# Shaping a nanobody for a Lactococcus MmcQ/YjbR protein

The target is an MmcQ/YjbR family DNA-binding protein from Lactococcus: MEKQELIDFCLSLGPTYVDYPFKKNDGSTDTTVVRHLKNKKIFALISERPKDKKDPLKEEVDLIIALKQKPELSEELRENFKAIEPAWHVNKTHWNDVYINSDMEDESIQKLISQSYELIRPKK

The starting nanobody, numbered sequentially along its chain: QVQLQESGGGLVQAGGSLRLSCAASGRSISLYTLGWFRQAPGKEREFVAAVSWNDGSTYYADSVKGRFTISRDNAKNTVFLQMNSLKPEDTAVYYCAGDFLLDLNPDPKAYKYWGKGTQVTVSS

Structure prediction before any mutation:
Amino acid sequence: MEKQELIDFCLSLGPTYVDYPFKKNDGSTDTTVVRHLKNKKIFALISERPKDKKDPLKEEVDLIIALKQKPELSEELRENFKAIEPAWHVNKTHWNDVYINSDMEDESIQKLISQSYELIRPKK
Amino acid sequence: QVQLQESGGGLVQAGGSLRLSCAASGRSISLYTLGWFRQAPGKEREFVAAVSWNDGSTYYADSVKGRFTISRDNAKNTVFLQMNSLKPEDTAVYYCAGDFLLDLNPDPKAYKYWGKGTQVTVSS
């Protein structure tokens, strides 16, 4: 699954929009957030992470989506999938980074996205 | 990424019992809902039973309630179907099926992974 396909799936879940709240020093951004329209809360953060930190001239990256999950599921997912790690820099409770091109199938990743969307959904 | 293999089918007299097993490989089934379906010649595939990934809840087709029991052993990566009080109309190919984080569901289209099937023949 490529970055745009991932964004398009997130937007397909309901009233949502993309935002770019994290700018680099040159004014560019490599992080896309997807928010619920009504409460403006983030349910997905899409970014690219360098594969080789020591060689910044190589532009090989991993595509990553940070998602919220229920606490008990979060730990079991990390044990079952190499693709799933504790999220960096997102509120330390119940968020994982999911590597898109690893050992988790695209359809399974889409289910995790849908769960994050529902966990963060506006109340009545 | 999950392969399912049924075993335990065979020929049994009406009123008898048979235990089917479904061994999973490639990945742990702990986050998967598993089910059994069956298909007799010239008929559509029919739901038999399912067991939930999250709490072990079960759901049965009316035609098998009280006679069949689905169970799972996540440590052995295996799902079972205990079939008691067998009738000639239970004769079919039995299929194990599963899907990641699926709610209990009798619709075969909801299941991504399927075994090859095992024949059960109940003689009168």

Every structure and binding effect here is a computer model's prediction, not a measurement.

1. Does L31G leave binding intact? The binder's L31, in CDR1, rests against the target's helical residues L73, E76 and L77. No, the replacement is predicted to impair binding, and the starting design remains the template, the best design so far. The model cannot place this candidate reliably on the target. Glycine has no side chain to cover the target's leucines and also loosens the backbone, either of which could explain the loss.

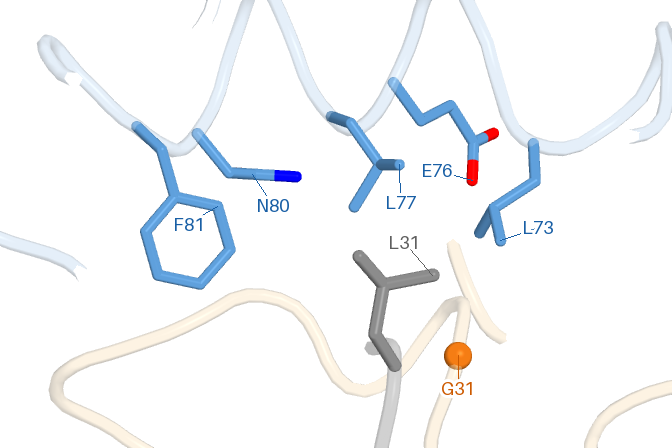
L31G near the target's L73, E76 and L77, with the old side chain in gray, the new residue in orange and target residues in blue. Here and below, any dashes link polar atoms that lie close in one sampled model; the discussion ignores those that don't recur across predictions.

2. Where does a candidate with S30T, D99W and F100P land relative to the template? The binder's S30 hydrogen-bonds to the target's E76. In CDR3, D99 forms a salt bridge with the target's K111, while F100 nestles among its L77, F81, S108 and L112 and makes a backbone hydrogen bond to K111. The candidate lands far below in predicted binding, with no dependable pose. Losing both a charge pair and an aromatic ring is a plausible cause, though the replacements cannot be judged separately.

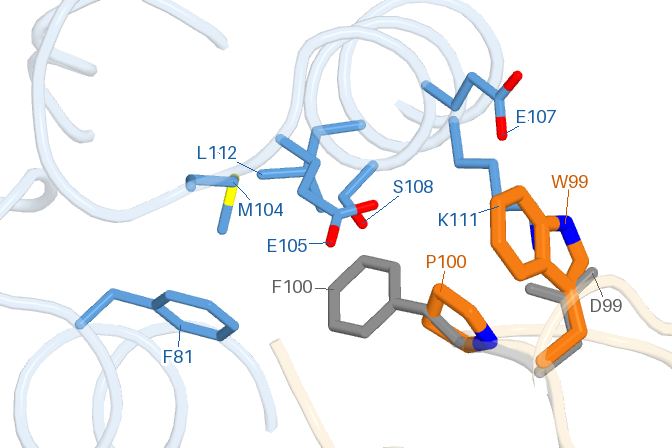
F100P and D99W laid onto the template's pose, near the target's F81, S108, K111 and L112.

3. Is the L101I candidate better, worse or the same at binding the target? The binder's L101, in CDR3, only grazes the target's L73, K111, L112 and Q115. It is predicted to be about the same, so the template keeps leucine. Isoleucine settles against the target's K111 and Q115 without a net benefit, suggesting that either of these similarly sized, greasy side chains will do.

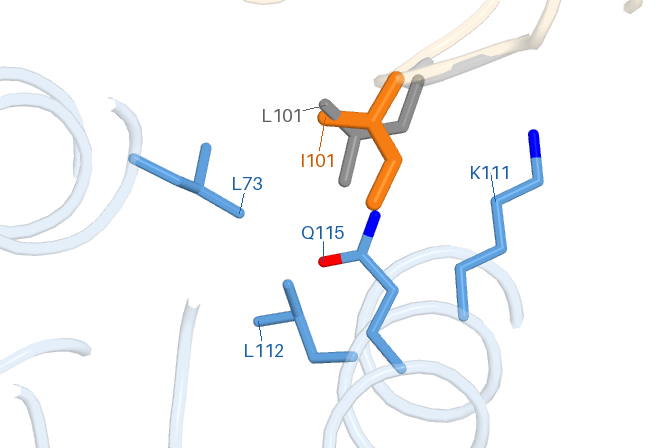
L101I beside the target's L73, K111, L112 and Q115.

4. If we swap in L31G, Y32W, F100D and L101P, does the binder hold on any differently? Its L31 and F100 cover the target's nonpolar patch around L77, Y32 in CDR1 brushes F81, and L101 lightly meets the area around L112. Yes, its predicted hold is far weaker, and no convincing complex emerges. L31G was already costly alone, and aspartate at 100 would put a charge against greasy side chains, but each replacement's share is unknown.

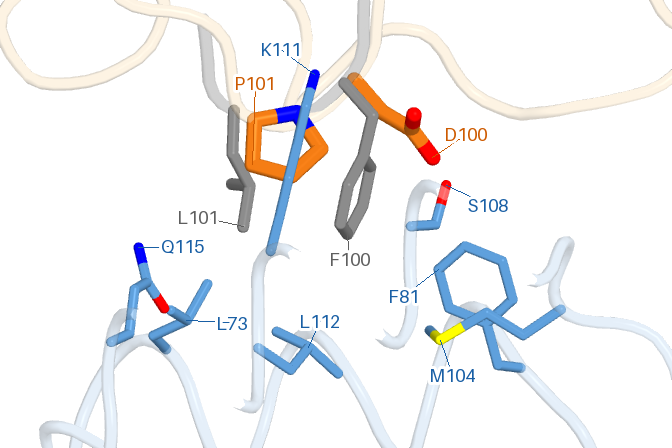
F100D and L101P laid onto the template's pose, near the target's L73, F81, K111 and L112.

5. Would the binder do better or worse after I29L, Y32F, P106I and A110G? Its Y32 skims the target's F81, while I29 in CDR1 and P106 and A110 in CDR3 make no lasting target contact. Much worse, the model predicts, and the pose becomes uncertain. The contacts do not explain this. Removing a proline and adding a glycine might leave CDR3 too flexible.

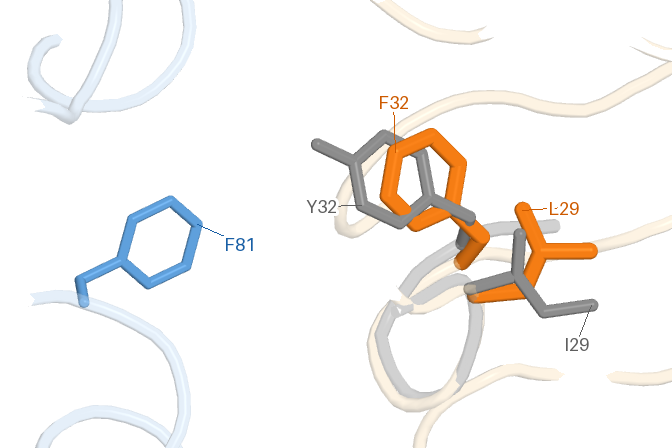
Y32F and I29L, shown with the target's F81.

6. Does binding survive F100S? The binder's F100 lies among the target's L77, F81, S108 and L112, with its backbone bonded to K111. No, predicted binding falls sharply, and the model finds no trustworthy placement. This lone replacement shows how much position 100 matters. A small, polar serine probably cannot fill the space or shield the nonpolar surface as phenylalanine does.

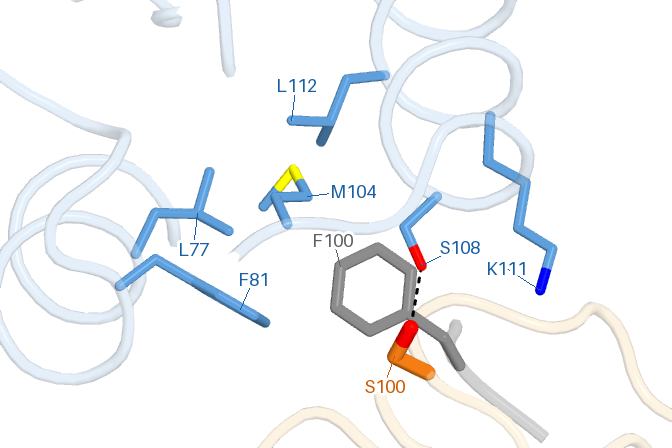
F100S amid the target's L77, F81, S108 and L112.

7. Where do S30D, D99S, F100Y and Y113V together put the binder relative to the template? Its S30 hydrogen-bonds to the target's E76, D99 pairs with K111, F100 occupies the nonpolar patch, and Y113 in CDR3 hydrogen-bonds to E105. They put it far below in predicted binding, without a settled pose. Aspartate at 30 may repel the target's E76, while serine and valine give up a salt bridge and a hydrogen bond. With so much changed, we cannot tell whether tyrosine alone would be tolerated at 100.

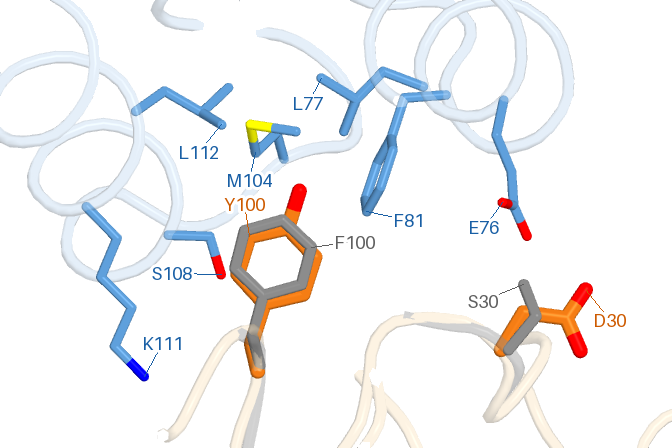
F100Y and S30D laid onto the template's pose, near the target's E76, L77, F81 and L112.

8. Is a candidate with I29L, S30R and K112R better, worse or the same? The binder's I29 has no stable target contact, S30 hydrogen-bonds to the target's E76, and K112 in CDR3 forms salt bridges with its E105 and E107. It is predicted to be far better, and it becomes the template with all three replacements. L29 still stays clear of the target, but R30 lies along E76 and forms a salt bridge with it. R112 keeps the lysine's salt bridges, presses against E107 and hydrogen-bonds to the target's S108, despite the like charge of the target's K111 nearby. Arginine's long reach and broad charged tip seem to suit these acidic spots, though the gain belongs to the set.

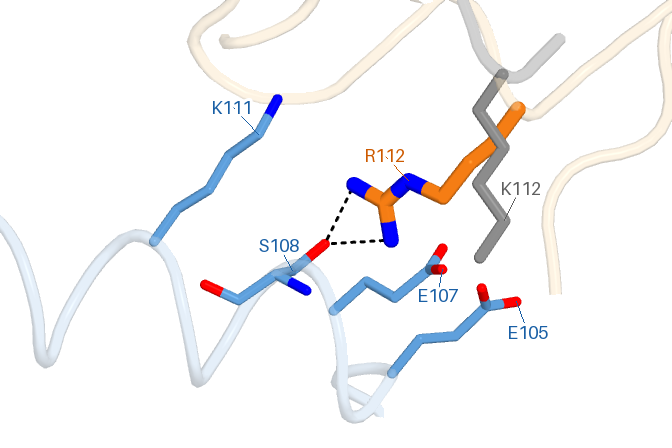
K112R beside the target's E105, E107, S108 and K111.

9. With S28K, L31P and L34M swapped in, does the binder's grip change? All are in CDR1, where S28 just reaches the target's N80, L31 leans on the helix around L77, and L34 has no regular target contact. Yes, the grip is predicted to weaken greatly, and the model cannot settle on a complex. The combination may reshape the loop or its support, but the contacts single out no culprit.

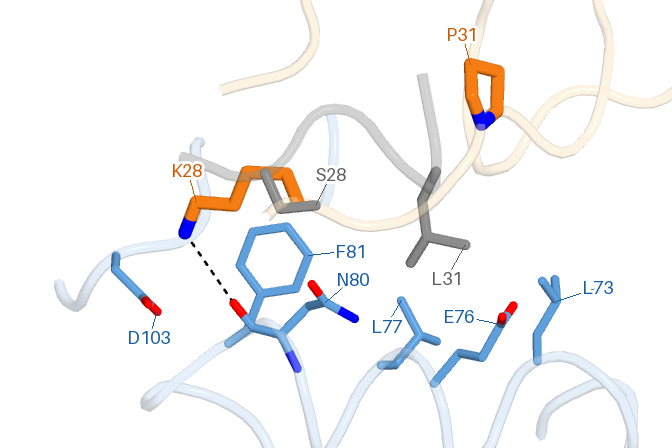
L31P and S28K near the target's L73, E76, L77 and N80.

10. Would binding be better or worse after S28K, S52G, D99E and N105S? The binder's S28 grazes the target's N80 and D99 pairs with its K111, while S52 in CDR2 and N105 in CDR3 make no consistent contact. Better, by prediction, and all four pass into the new template. K28 makes a backbone hydrogen bond to the target's N80, and E99 keeps the salt bridge while also lying against K111. G52 and S105 remain out of contact, and the binder's Q1 now rests on the target's E105. Glutamate's extra length may help it meet the lysine, but no replacement is tested alone.

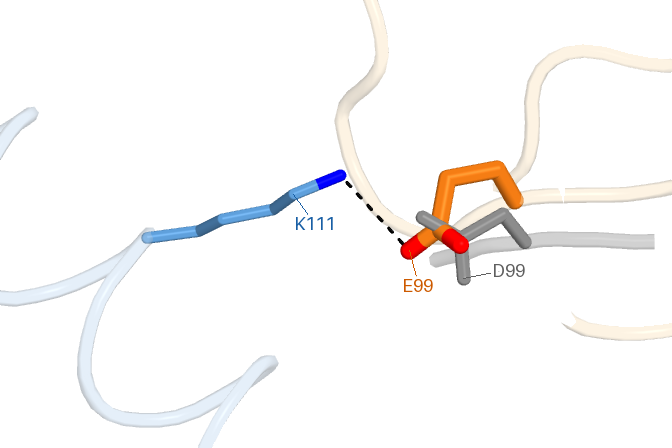
D99E next to the target's K111.

11. Does R112I leave binding intact? The binder's R112 forms salt bridges with the target's E105 and E107 and a hydrogen bond with S108. No, predicted binding is severely impaired, and no reliable pose is found. Isoleucine's side chain offers neither charge nor hydrogen bonds, so it probably leaves this acidic site without a partner.

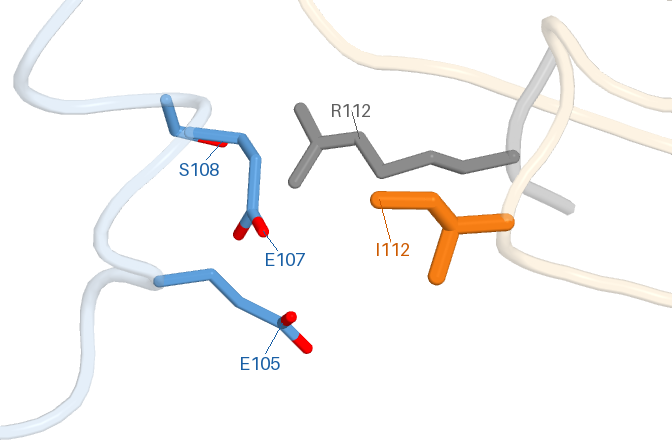
R112I near the target's E105, E107 and S108.

12. Where does a candidate with K28R, Y32D, E99L and R112Y land? The binder's K28 bonds through its backbone to the target's N80, Y32 brushes N80 and F81, E99 pairs with K111, and R112 engages E105, E107 and S108. It lands far below the template in predicted binding, with its placement unresolved. Losing the positive charge at 112 is a likely contributor, as with isoleucine, although the other replacements may matter too.

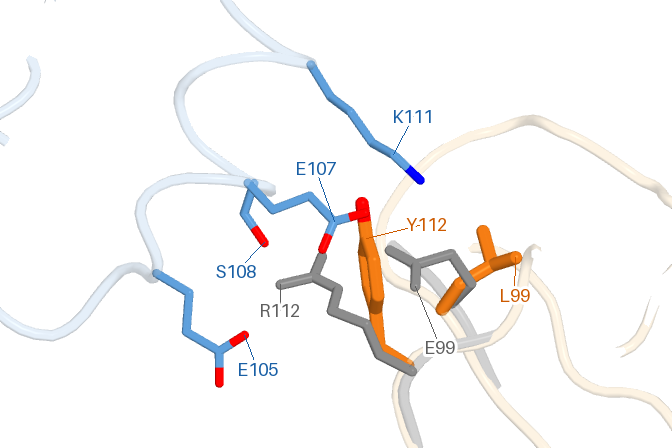
R112Y and E99L laid onto the template's pose, near the target's E105, E107, S108 and K111.

13. Is R112K better, worse or the same for binding? The binder's R112 pairs with the target's E105 and E107, lies against E107 and hydrogen-bonds to S108. Worse, says the prediction, so arginine stays. Lysine keeps the salt bridges and leans on E105, but loses the S108 bond and the snug fit against E107. The binder's Y113 also stops resting on E105. Charge appears to do much of the work here, with arginine's flat, hydrogen-bonding tip adding something lysine lacks.

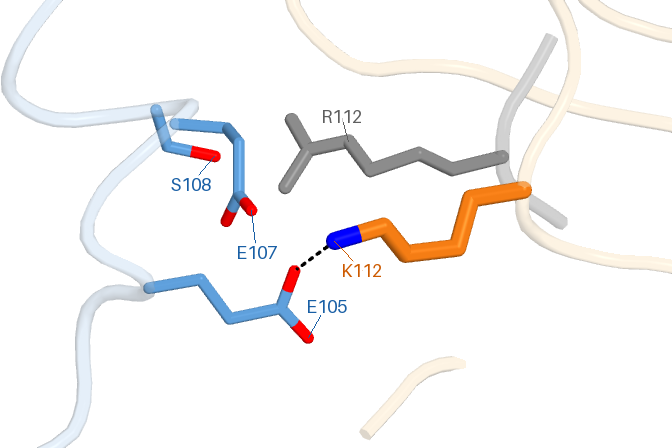
R112K beside the target's E105, E107 and S108.

14. If we swap in R27H, K28I and Y113K, does the binder hold on differently? Its R27, in CDR1, lies against the target's N80, F81 and D103, hydrogen-bonds to the backbones of N80 and D103, and forms a salt bridge with D103. K28 bonds to the target's N80, and Y113 rests on and bonds to E105. Yes, the predicted hold weakens, and the template stands. H27 scarcely reaches N80, I28 trades its hydrogen bond for simple contact with N80, and K113 forms a salt bridge with E105. The binder's Q1 also loses contacts with the target's D103 and E105, and L31 with its L77. The new charge pair apparently cannot offset these losses, of which the R27 network looks the largest.

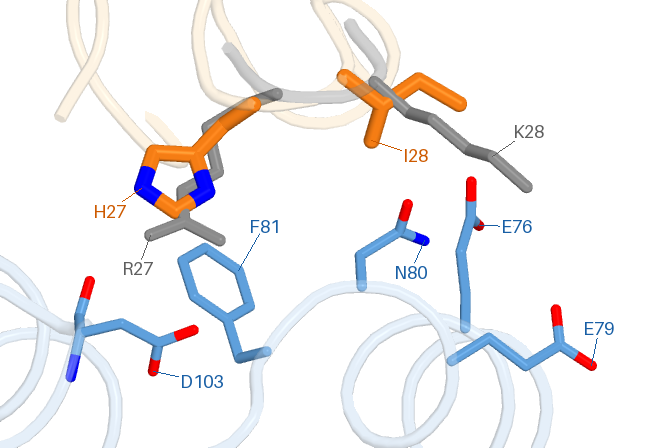
R27H and K28I near the target's E79, N80, F81 and D103.

15. Would the binder do better or worse after L31P? Its L31 now sits against the target's E76 and L77. Better, the model predicts, and proline is kept. P31 retains contact with L77, and the binder's L101 closes onto the target's K111 and L112, although E99's salt bridge and F100's backbone bond to K111 disappear. Unlike glycine, proline offers a nonpolar ring and a stiff backbone, which may steady CDR1. Its poor showing in candidate 9 may therefore reflect the accompanying L34M or the different template.

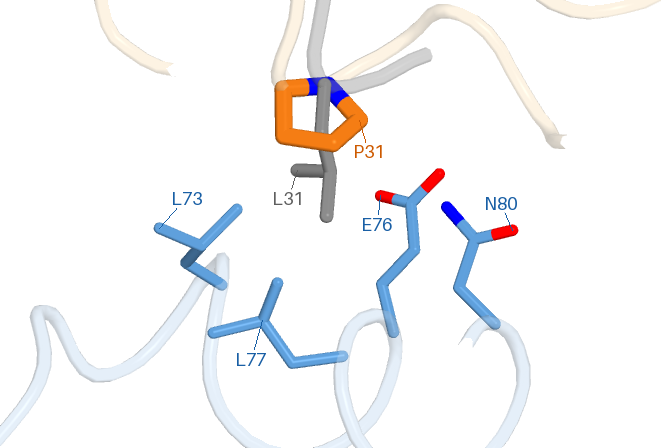
L31P beside the target's L73, E76, L77 and N80.

Candidate 15 is the best design overall, predicted to bind far better than the start, with moderate confidence in its interface. It carries S28K, I29L, S30R, L31P, S52G, D99E, N105S and K112R.

Its sequence is: QVQLQESGGGLVQAGGSLRLSCAASGRKLRPYTLGWFRQAPGKEREFVAAVGWNDGSTYYADSVKGRFTISRDNAKNTVFLQMNSLKPEDTAVYYCAGEFLLDLSPDPKAYRYWGKGTQVTVSS

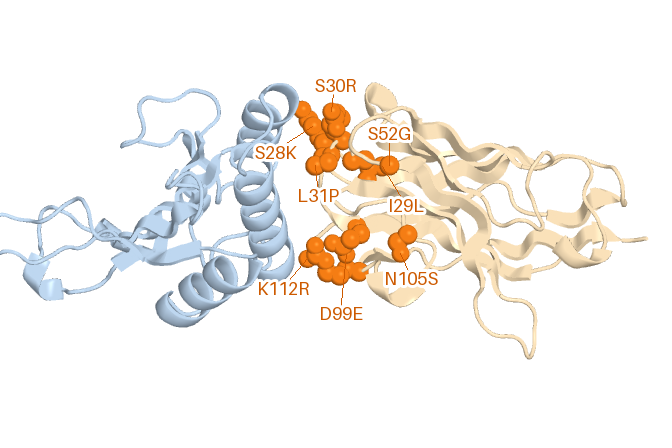
The final complex, with the target in pale blue, the binder in pale orange and side chains that differ from the start as orange spheres.

What does this target want from a binder? The predictions favor nonpolar cover for its helices: phenylalanine at binder position 100 against the target's L77, F81 and L112, a compact proline at 31 on L77, and leucine or isoleucine at 101 near K111. The binder's W53 covers the target's K70 and L73, and N54 hydrogen-bonds to K70, though neither position was varied.

Around that center, the predictions favor long, positive side chains facing acidic residues. The clearest case is arginine at binder position 112, which reaches the target's E105, E107 and S108. In the final model, the binder's R27 pairs with the target's D103, K28 pairs with E79, and R30 lies against E76. Its E99 rests on the target's K111 and Y113 hydrogen-bonds to E105, but all these were changed only in groups, so their individual worth is less certain.

The predictions argue against a small polar residue at binder position 100, glycine at 31 and an uncharged residue at 112, where even lysine falls short of arginine.